# Fitting a nanobody to a PqqD family chaperone

A surface where β-strands meet helices poses a mixed chemical problem. Exposed backbone groups need hydrogen-bond partners, nonpolar side chains favor burial, and nearby charges are costly to take out of water. Here that surface belongs to a lasso peptide biosynthesis PqqD family chaperone from Actinomycetes, and the binder is a nanobody.

Target sequence: MTRLRSDIACCPTDEGMVLLDERNGRYWQLNATGATVLQALLDGAGPQQIADRLAATRPVPRDRAAADVTALLDRLTRCGLVVDAP

Starting nanobody: EVQLVESGGGLVQPGRSLTLSCAASGFTVSINNMGWYRQAPGKQRELVAAIIAGVIYYADSVKGRFTISRDNAKNSIYLQMNSLRPEDTALYYCALALLVRSGYLGSFEYYWGQGTQVTVSS

The two are predicted to dock like this:
């Protein structure tokens, strides 16, 4: 289950979200789609389920949506913004 | 050329107030992500307060005591520090965070001033 690291603050914005890494003092900006994907991940949706939702509501092929969701999750993990929680 | 010049630091007694200023040049403060950071001796630099995409953030340790603001006419940001405590002693930095990559998850490049010292001591 994907969770934000405990010292990451979420700041909603008009067109997306800013993640503030309080430990390292760094900002990360998600666009509207990225914020939607992150929120769905935090709500427990799987990457494939999210890709299906994106393909149903946006002019993007499902395979591209799946790749984008997977890439975003991978970046969030490598940047230390999310962790796997039990 | 991006420049950030902090001022307003000093030695003050606990419970007193200080206002830090950051004069910016080479960019427009009103449309950029700006923040105040501090670094105490032997500790990592930490974010104190920020204006990020029009939203104001404060670290828990300063909420209710510190206020970040900006003056677009002077192209400056400020940090009003009230009820200062000895643990607020640090070198305070102004920072610009420029969005250099957009997309699902964007990233920032950071520019720093040289800092202004705040010392809270009896």
């Amino acid at each position: 289950m994907t969770r934000l690291r405990s010292d990451i603050a979420c700041c909603p914005t008009d067109e997306g979200m800013v993640l503030l890494d309080e430990r390292n003092g760094r900002y990360w900006q998600l666009n509207a789609t990225g914020a939607t994907v992150l929120q769905a991940l935090l709500d427990g949706a799987g990457p494939q389920q999210i890709a299906d939702r994106l393909a149903a509501t946006r002019p993007v092929p499902r395979d591209r949506a799946a790749a984008d969701v997977t890439a975003l999750l991978d970046r969030l993990t490598r940047c230390g913004l999310v962790v796997d929680a039990p | 050329e991006v420049q950030l010049v902090e001022s307003g630091g000093g030695l003050v007694q606990p419970g007193r107030s200080l206002t830090l200023s950051c004069a910016a040049s080479g960019f427009t403060v009103s449309i950029n992500n700006m923040g105040w950071y501090r670094q105490a001796p032997g500790k990592q630099r930490e974010l104190v307060a920020a204006i990020i995409a029009g939203v104001i953030y404060y670290a828990d340790s300063v909420k209710g005591r510190f206020t970040i603001s900006r003056d677009n006419a002077k192209n400056s940001i400020y940090l009003q520090m009230n009820s200062l405590r000895p643990e607020d002693t640090a070198l305070y930095y102004c920072a610009l965070a420029l969005l250099v990559r957009s997309g699902y998850l964007g990233s920032f490049e950071y520019y720093w001033g040289q800092g202004t010292q705040v010392t809270v001591s009896s």

All structures and binding effects below are computed predictions, and none comes from an experiment. Numbering runs sequentially along each chain rather than by an antibody scheme. Each variant is made from and compared with the template, the best design so far. Mutations are always in the binder, whose three variable loops are CDR1, CDR2 and CDR3.

## Variant 1

With Val55Tyr, Leu105His and Tyr110Trp, predicted binding comes out weaker than for the template. In CDR3, Leu105 lies against target Trp28, Leu30, Arg75, Leu76 and Leu81, while Tyr110 hydrogen-bonds to the backbone of target Tyr27. Val55 in CDR2 only grazes the target. The variant has no reliable modelled pose, but polar histidine may suit the largely nonpolar surroundings of Leu105 poorly.

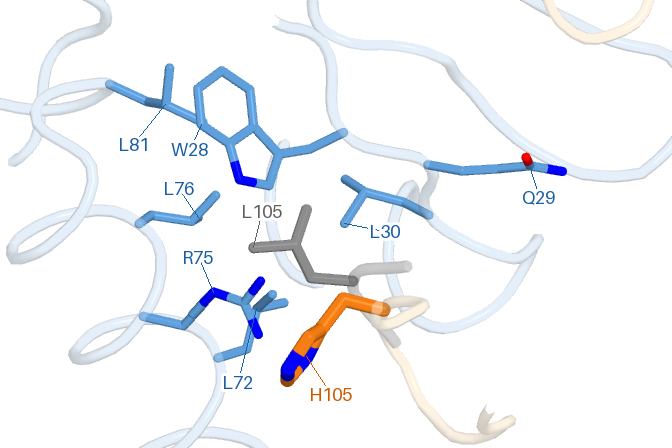
Leu105His beside target Trp28, Leu30 and Leu76, with the old side chain gray, the new one orange and target residues blue. Dashes in these pictures mark polar contacts in a single prediction; the text counts only contacts that most of the models share.

## Variant 2

Gly35Phe, Ser107Asp and Phe108Lys give what is predicted to be a poorer binder than the template. Phe35 in CDR1 meets target Tyr27, and Asp107 trades contact with target Trp28 for a salt bridge to target Arg75. Lys108 keeps the old ring's contacts with target Tyr27 and Trp28 and bonds to the Tyr27 backbone, but loses Gln29. Lost nonpolar packing may outweigh the polar gains.

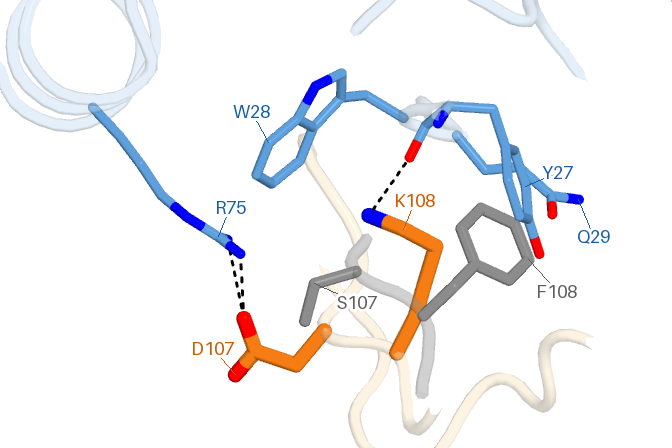
Phe108Lys and Ser107Asp with target Tyr27, Trp28, Gln29 and Arg75.

## Variant 3

Ala50Ile, Tyr104Asn and Leu105Asp seem to diminish predicted affinity sharply. In the template, Ala50 touches target Tyr27, and Tyr104 rests on the target helices at Thr33, Gly34, Asp68 and Leu72. No dependable pose emerges. Burying a carboxylate in place of Leu105 would be costly, though the three effects cannot be separated.

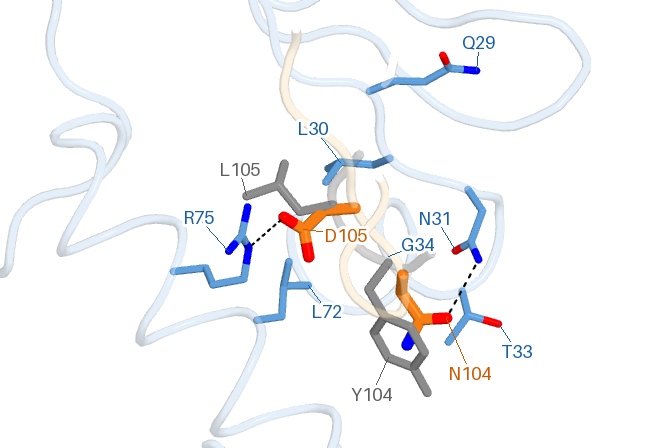
Tyr104Asn and Leu105Asp with target Leu30, Asn31, Leu72 and Arg75.

## Variant 4

Carrying Arg101Trp, Leu105Gln and Tyr110Glu, the nanobody is expected to bind much less readily. Replacing Arg101 removes a positive charge near target Arg75, which could help in principle. However, the other mutations put polar groups where Leu105 and Tyr110 had packed. The new contacts are uncertain, so this trade-off is only an inference.

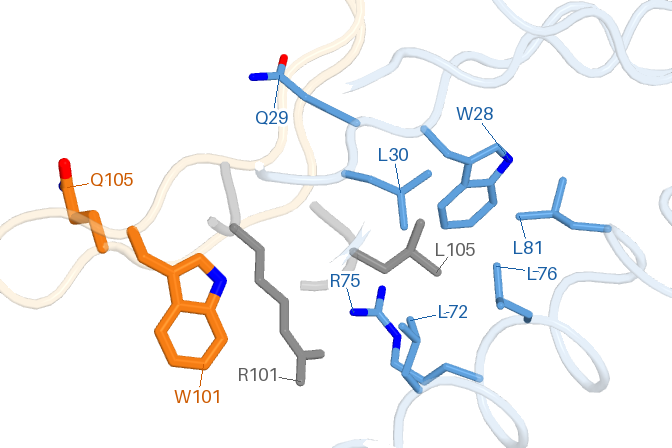
Arg101Trp and Leu105Gln, overlaid on the template's pose, with target Trp28, Leu30 and Arg75.

## Variant 5

With Ile52Leu, Tyr57Asn and Leu105Ala, computed binding comes out far weaker. In the template's CDR2, Ile52 covers target Val18 and Tyr27, while Tyr57 touches target Leu20 and hydrogen-bonds to Glu22. The variant cannot be placed reliably. Shortening two side chains and reshaping a third plausibly loosens both CDR2 and CDR3.

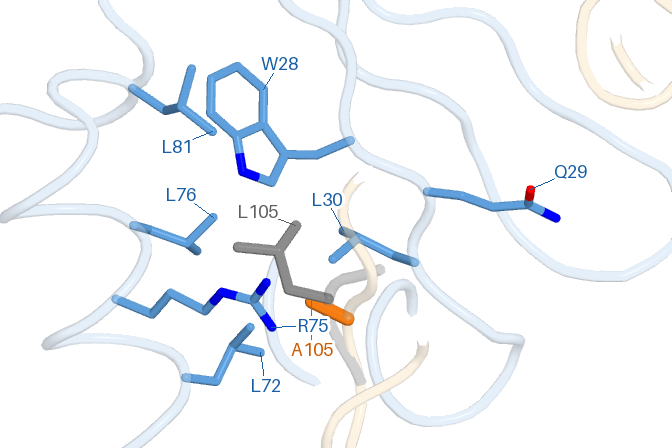
Leu105Ala with target Trp28, Leu30, Leu76 and Leu81.

## Variant 6

Tyr104Ile yields a binder predicted to be on par with the template, which is retained. Isoleucine keeps the backbone hydrogen bond to target Asn31 and contact with Asp68 and Leu72. It gives up target Thr33, Gly34 and the hydrogen bond to Asp68, suggesting that the phenol group is dispensable.

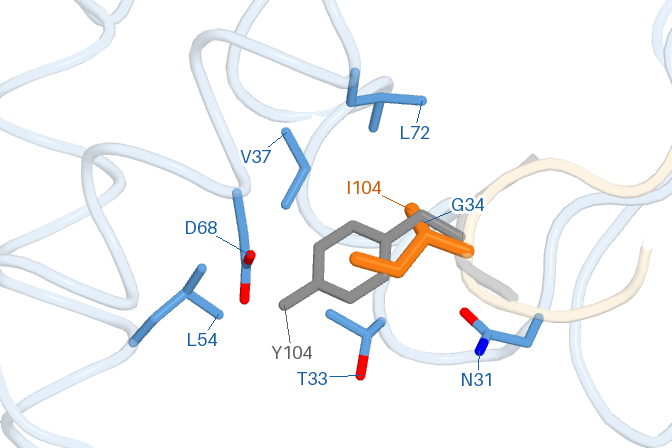
Tyr104Ile with target Asn31, Asp68 and Leu72.

## Variant 7

Tyr104Asn seems to leave modelled affinity intact and is not adopted. Asparagine hydrogen-bonds to target Asn31 and still touches Thr33, Gly34 and Leu72, though it loses Asp68. This tolerance suggests that the loss in variant 3 involves its other mutations.

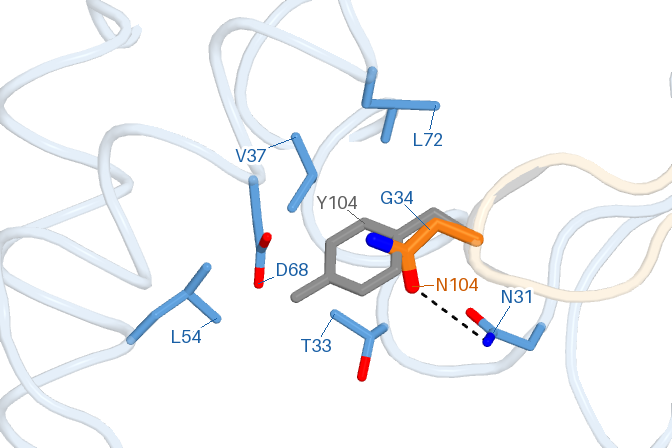
Tyr104Asn with target Asn31, Thr33, Gly34 and Leu72.

## Variant 8

Given Asn33His, Met34Phe and Leu105Tyr, the nanobody is predicted to bind less readily. In CDR1, position 33 exchanges packing against target Tyr27 for a hydrogen bond to Gln29, while position 34 stays peripheral. Tyr105 touches target Leu30, Leu72 and Arg75 but loses Trp28, Leu76 and Leu81. A flat ring may fit here less well than branched leucine.

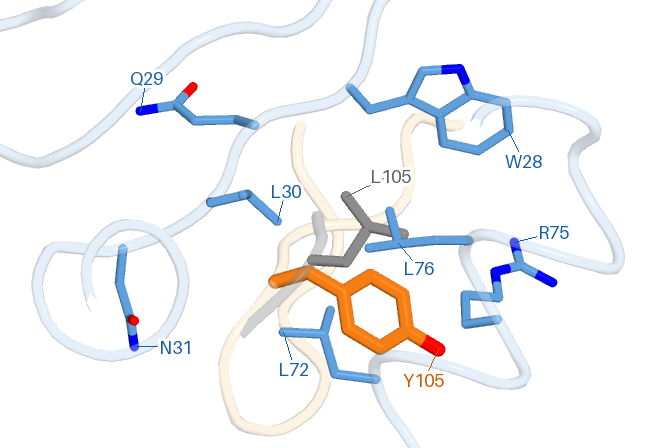
Leu105Tyr with target Trp28, Leu30, Leu72 and Arg75.

## Variant 9

With Ala53Asn, Leu105Gln and Gly106Asn, predicted binding falls far below the template's. Ala53 normally touches target Thr13, and Gly106 pairs backbone to backbone with target Gln29. No convincing complex is modelled. As in variant 4, a polar amide in the nonpolar site of Leu105 is one possible cause.

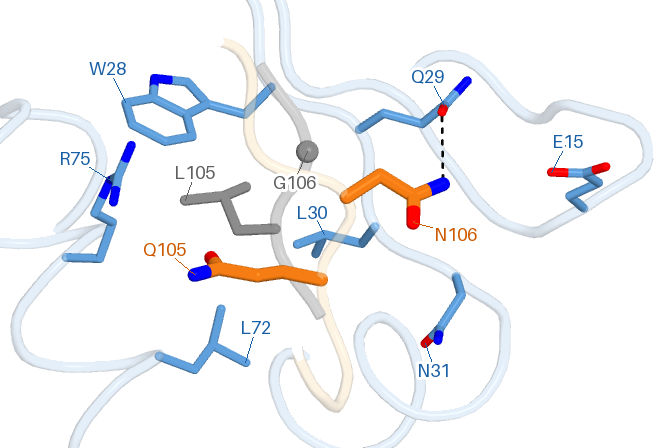
Leu105Gln and Gly106Asn with target Trp28, Gln29 and Leu30.

## Variant 10

Tyr57Ile, Tyr104Gly and Ser107Glu make a poorer binder by prediction. Position 57 leaves target Leu20 and Glu22 for Cys11. Gly104 retains the backbone bond to target Asn31 but none of tyrosine's packing. Glu107 forms a salt bridge with target Arg75, which, as in variant 2, apparently cannot offset losses elsewhere.

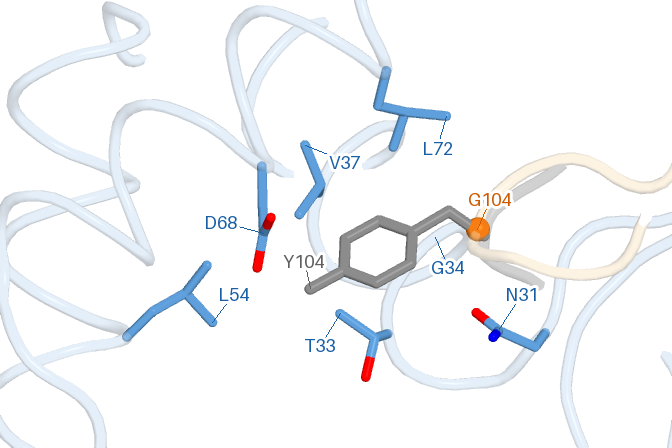
Tyr104Gly with target Asn31, Thr33, Asp68 and Leu72.

## Variant 11

Ile52Ser alone appears to diminish computed affinity greatly. Isoleucine lies against target Val18 and Tyr27, whereas the serine variant finds no well-defined pose. Because the mutation is isolated, the loss belongs to this position. A small hydroxyl side chain probably cannot cover this nonpolar patch on the strands.

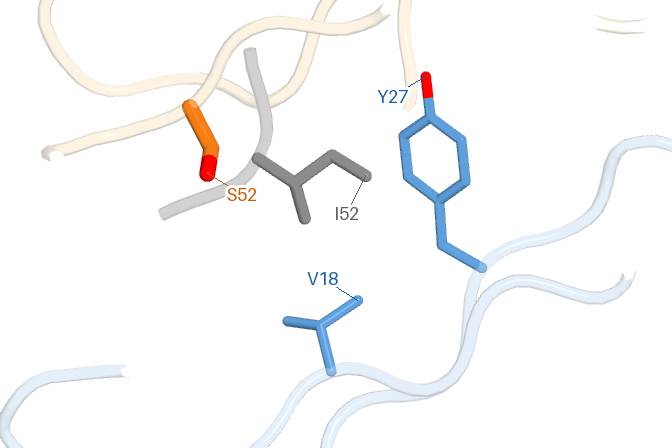
Ile52Ser, overlaid on the template's pose, with target Val18 and Tyr27.

## Variant 12

Bearing Arg101Trp, Ser107Leu and Phe108Tyr, the nanobody is expected to bind far less readily. In the template, Arg101 is near target Arg75, and both Ser107 and Phe108 touch target Trp28. Added bulk might crowd CDR3, but without a trustworthy pose the contacts offer no explanation.

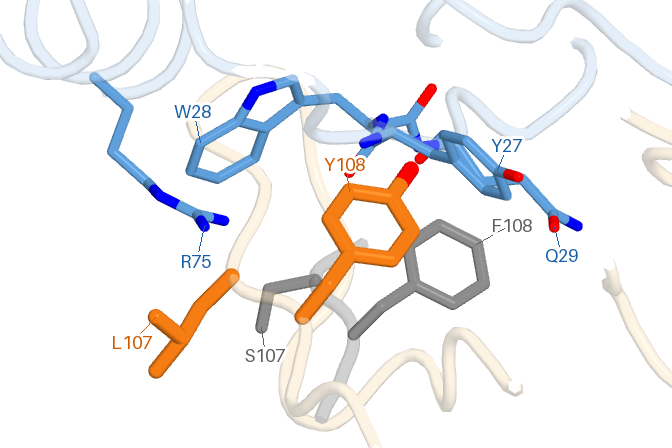
Ser107Leu and Phe108Tyr, overlaid on the template's pose, with target Tyr27, Trp28, Gln29 and Arg75.

## Variant 13

With Tyr57Ile, Ala97Gly and Tyr104Gly, modelled binding comes out much weaker. Two mutations recur from variant 10, and the third removes the methyl group of Ala97, which touches target Tyr27. The resulting pose is uncertain. Two new glycines may both remove packing and make CDR3 too flexible.

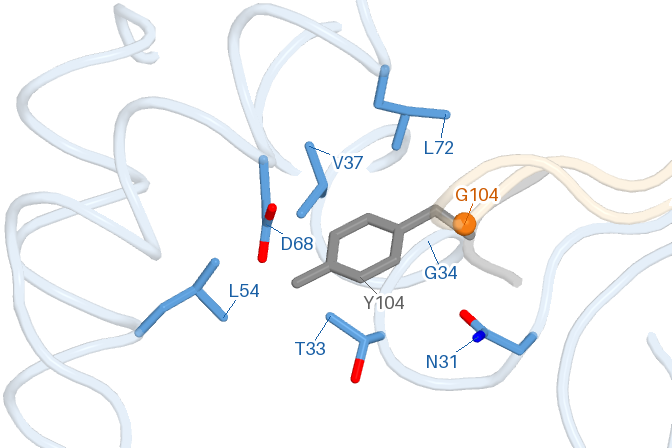
Tyr104Gly with target Thr33, Gly34, Asp68 and Leu72.

## Variant 14

Leu105Ile, Ser107Ile and Phe108Asp produce a far poorer predicted binder. Aspartate puts a charge where Phe108 had covered target Tyr27, Trp28 and Gln29, and two β-branched isoleucines may constrain the loop. Both explanations are tentative, since the new contacts cannot be assigned. The starting design remains the template.

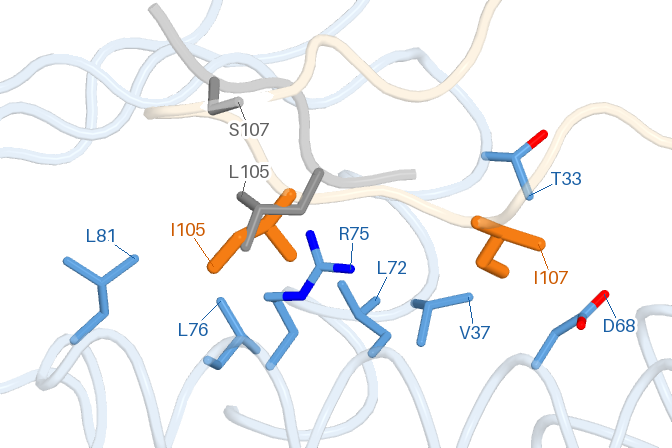
Leu105Ile and Ser107Ile with target Leu72, Arg75, Leu76 and Leu81.

## Variant 15

Gly106Ser seems to enhance predicted affinity, and this variant becomes the template. Serine makes the same backbone hydrogen bond to target Gln29 as glycine, so contacts do not explain the gain. Serine allows fewer backbone conformations and may help hold CDR3 in its bound shape.

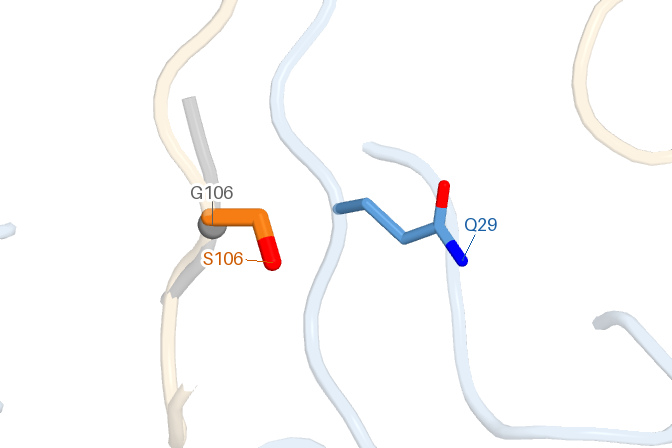
Gly106Ser with target Gln29.

## Variant 16

After Val100Ile, Tyr104Ile and Tyr110Phe, the nanobody is predicted to bind more readily, and all three are carried forward. Position 100 has no persistent target contact before or after. Ile104 keeps target Asn31 and Leu72 but loses Thr33, Gly34 and Asp68. Phe110 still lies against target Arg26 and Tyr27 without tyrosine's hydrogen bond, while binder Asn33 gains one to target Tyr27. Tyr104Ile alone was neutral earlier, so the benefit may involve its companions or the new background.

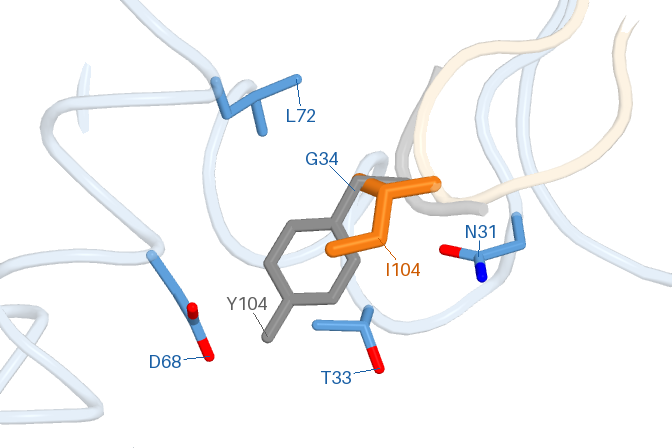
Tyr104Ile with target Asn31, Thr33, Asp68 and Leu72.

## Variant 17

With Val55Ile, computed binding comes out about equal to the template's, so valine stays. The larger side chain turns a glancing contact with target Thr13 into packing, while binder Asn33 loses its hydrogen bond to target Tyr27. These changes may cancel, or both may matter little.

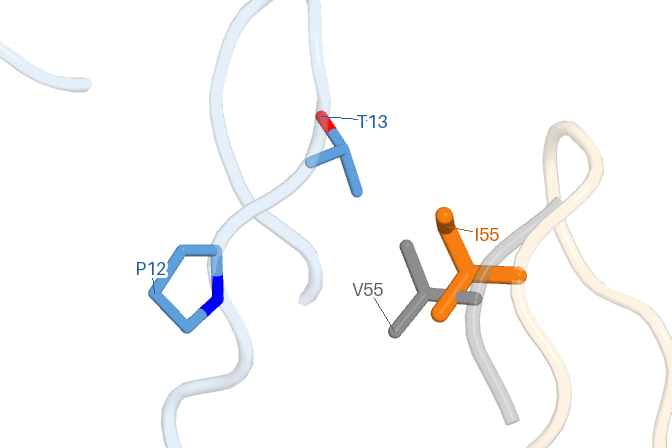
Val55Ile with target Pro12 and Thr13.

## Variant 18

Ile104Asp, Ser106Gly and Ser107Gly are predicted to give a much poorer binder. Aspartate replaces a side chain resting on target Leu72 and could be repelled by target Asp68. The glycines undo the favorable Ser106 and remove Ser107, which only brushes the target. No pose is reliable, but repulsion and a floppier loop are both plausible.

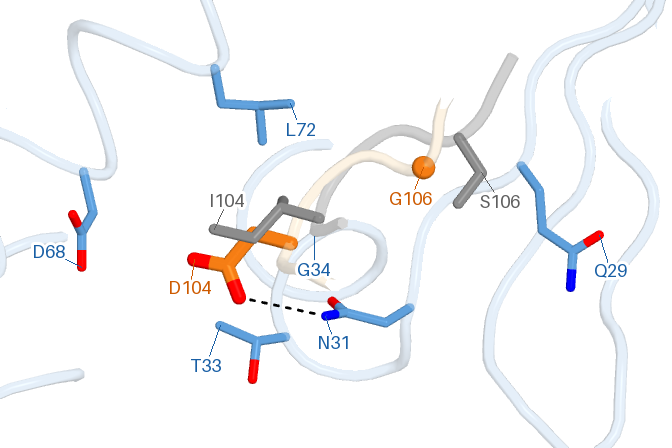
Ile104Asp and Ser106Gly with target Gln29, Asn31, Asp68 and Leu72.

## Variant 19

Ile31Thr, Leu99Pro and Ile104Trp appear to enhance modelled affinity, and all three are kept. Binder positions 31 and 99 make no lasting target contact in either design. Trp104 preserves the backbone bond to target Asn31 and contact with Leu72, and adds Thr33, Gly34, Val37, Leu54, Asp68 and Val69. The indole plausibly fills space between the helices, and proline may stiffen CDR3, but no variant isolates either effect.

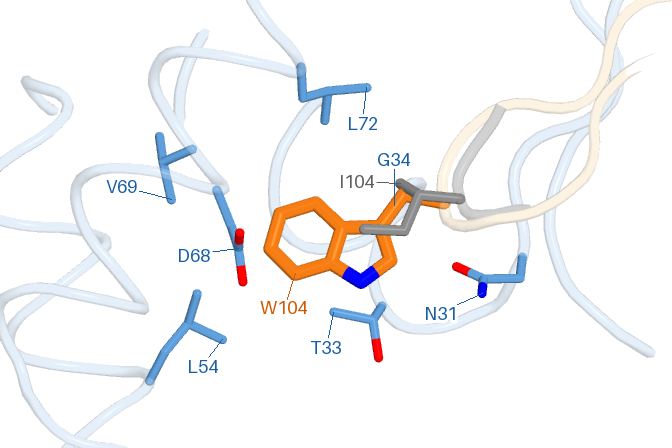
Ile104Trp with target Thr33, Gly34, Leu54, Asp68, Val69 and Leu72.

## The resulting design

Variant 19 is the best overall and is predicted to bind far better than the start. It carries Ile31Thr, Leu99Pro, Val100Ile, Tyr104Trp, Gly106Ser and Tyr110Phe.

Final nanobody: EVQLVESGGGLVQPGRSLTLSCAASGFTVSTNNMGWYRQAPGKQRELVAAIIAGVIYYADSVKGRFTISRDNAKNSIYLQMNSLRPEDTALYYCALALPIRSGWLSSFEFYWGQGTQVTVSS

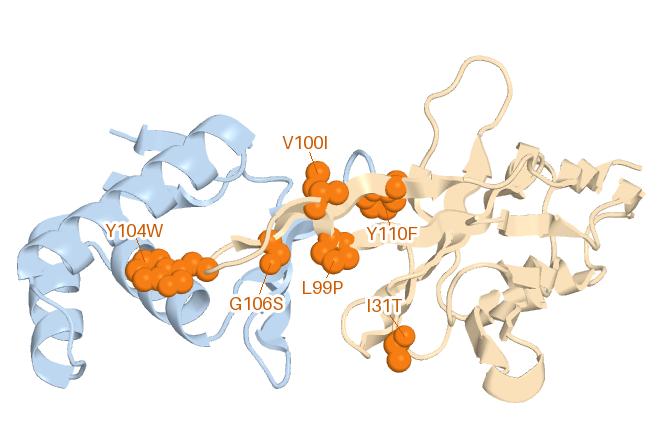
The final complex, with the target pale blue, the binder pale orange and side chains that differ from the start as orange spheres.

## What this target wants

The predictions favor a CDR3 that combines backbone hydrogen bonds with nonpolar packing. Binder positions 104 and 106 pair with the backbone of target Asn31 and Gln29. Serine is preferred to glycine at 106. Position 104 tolerates tyrosine, isoleucine or asparagine, but the best design has tryptophan reaching among the helices. Leucine is the safest choice at 105, against target Trp28, Leu30 and Leu76: every variant replacing it fares worse, although each also carries other mutations.

On the strands, the predictions favor nonpolar cover around target Tyr27. Binder Ile52 has the most direct support, and Ala97, Phe108 and Phe110 complete that surface in the best design.

The predictions argue against serine at binder position 52 and, less directly, against polar residues at 105, charges at 108, aspartate at 104 and extra glycines in CDR3. A salt bridge from position 107 to target Arg75 does not rescue designs that give up packing elsewhere.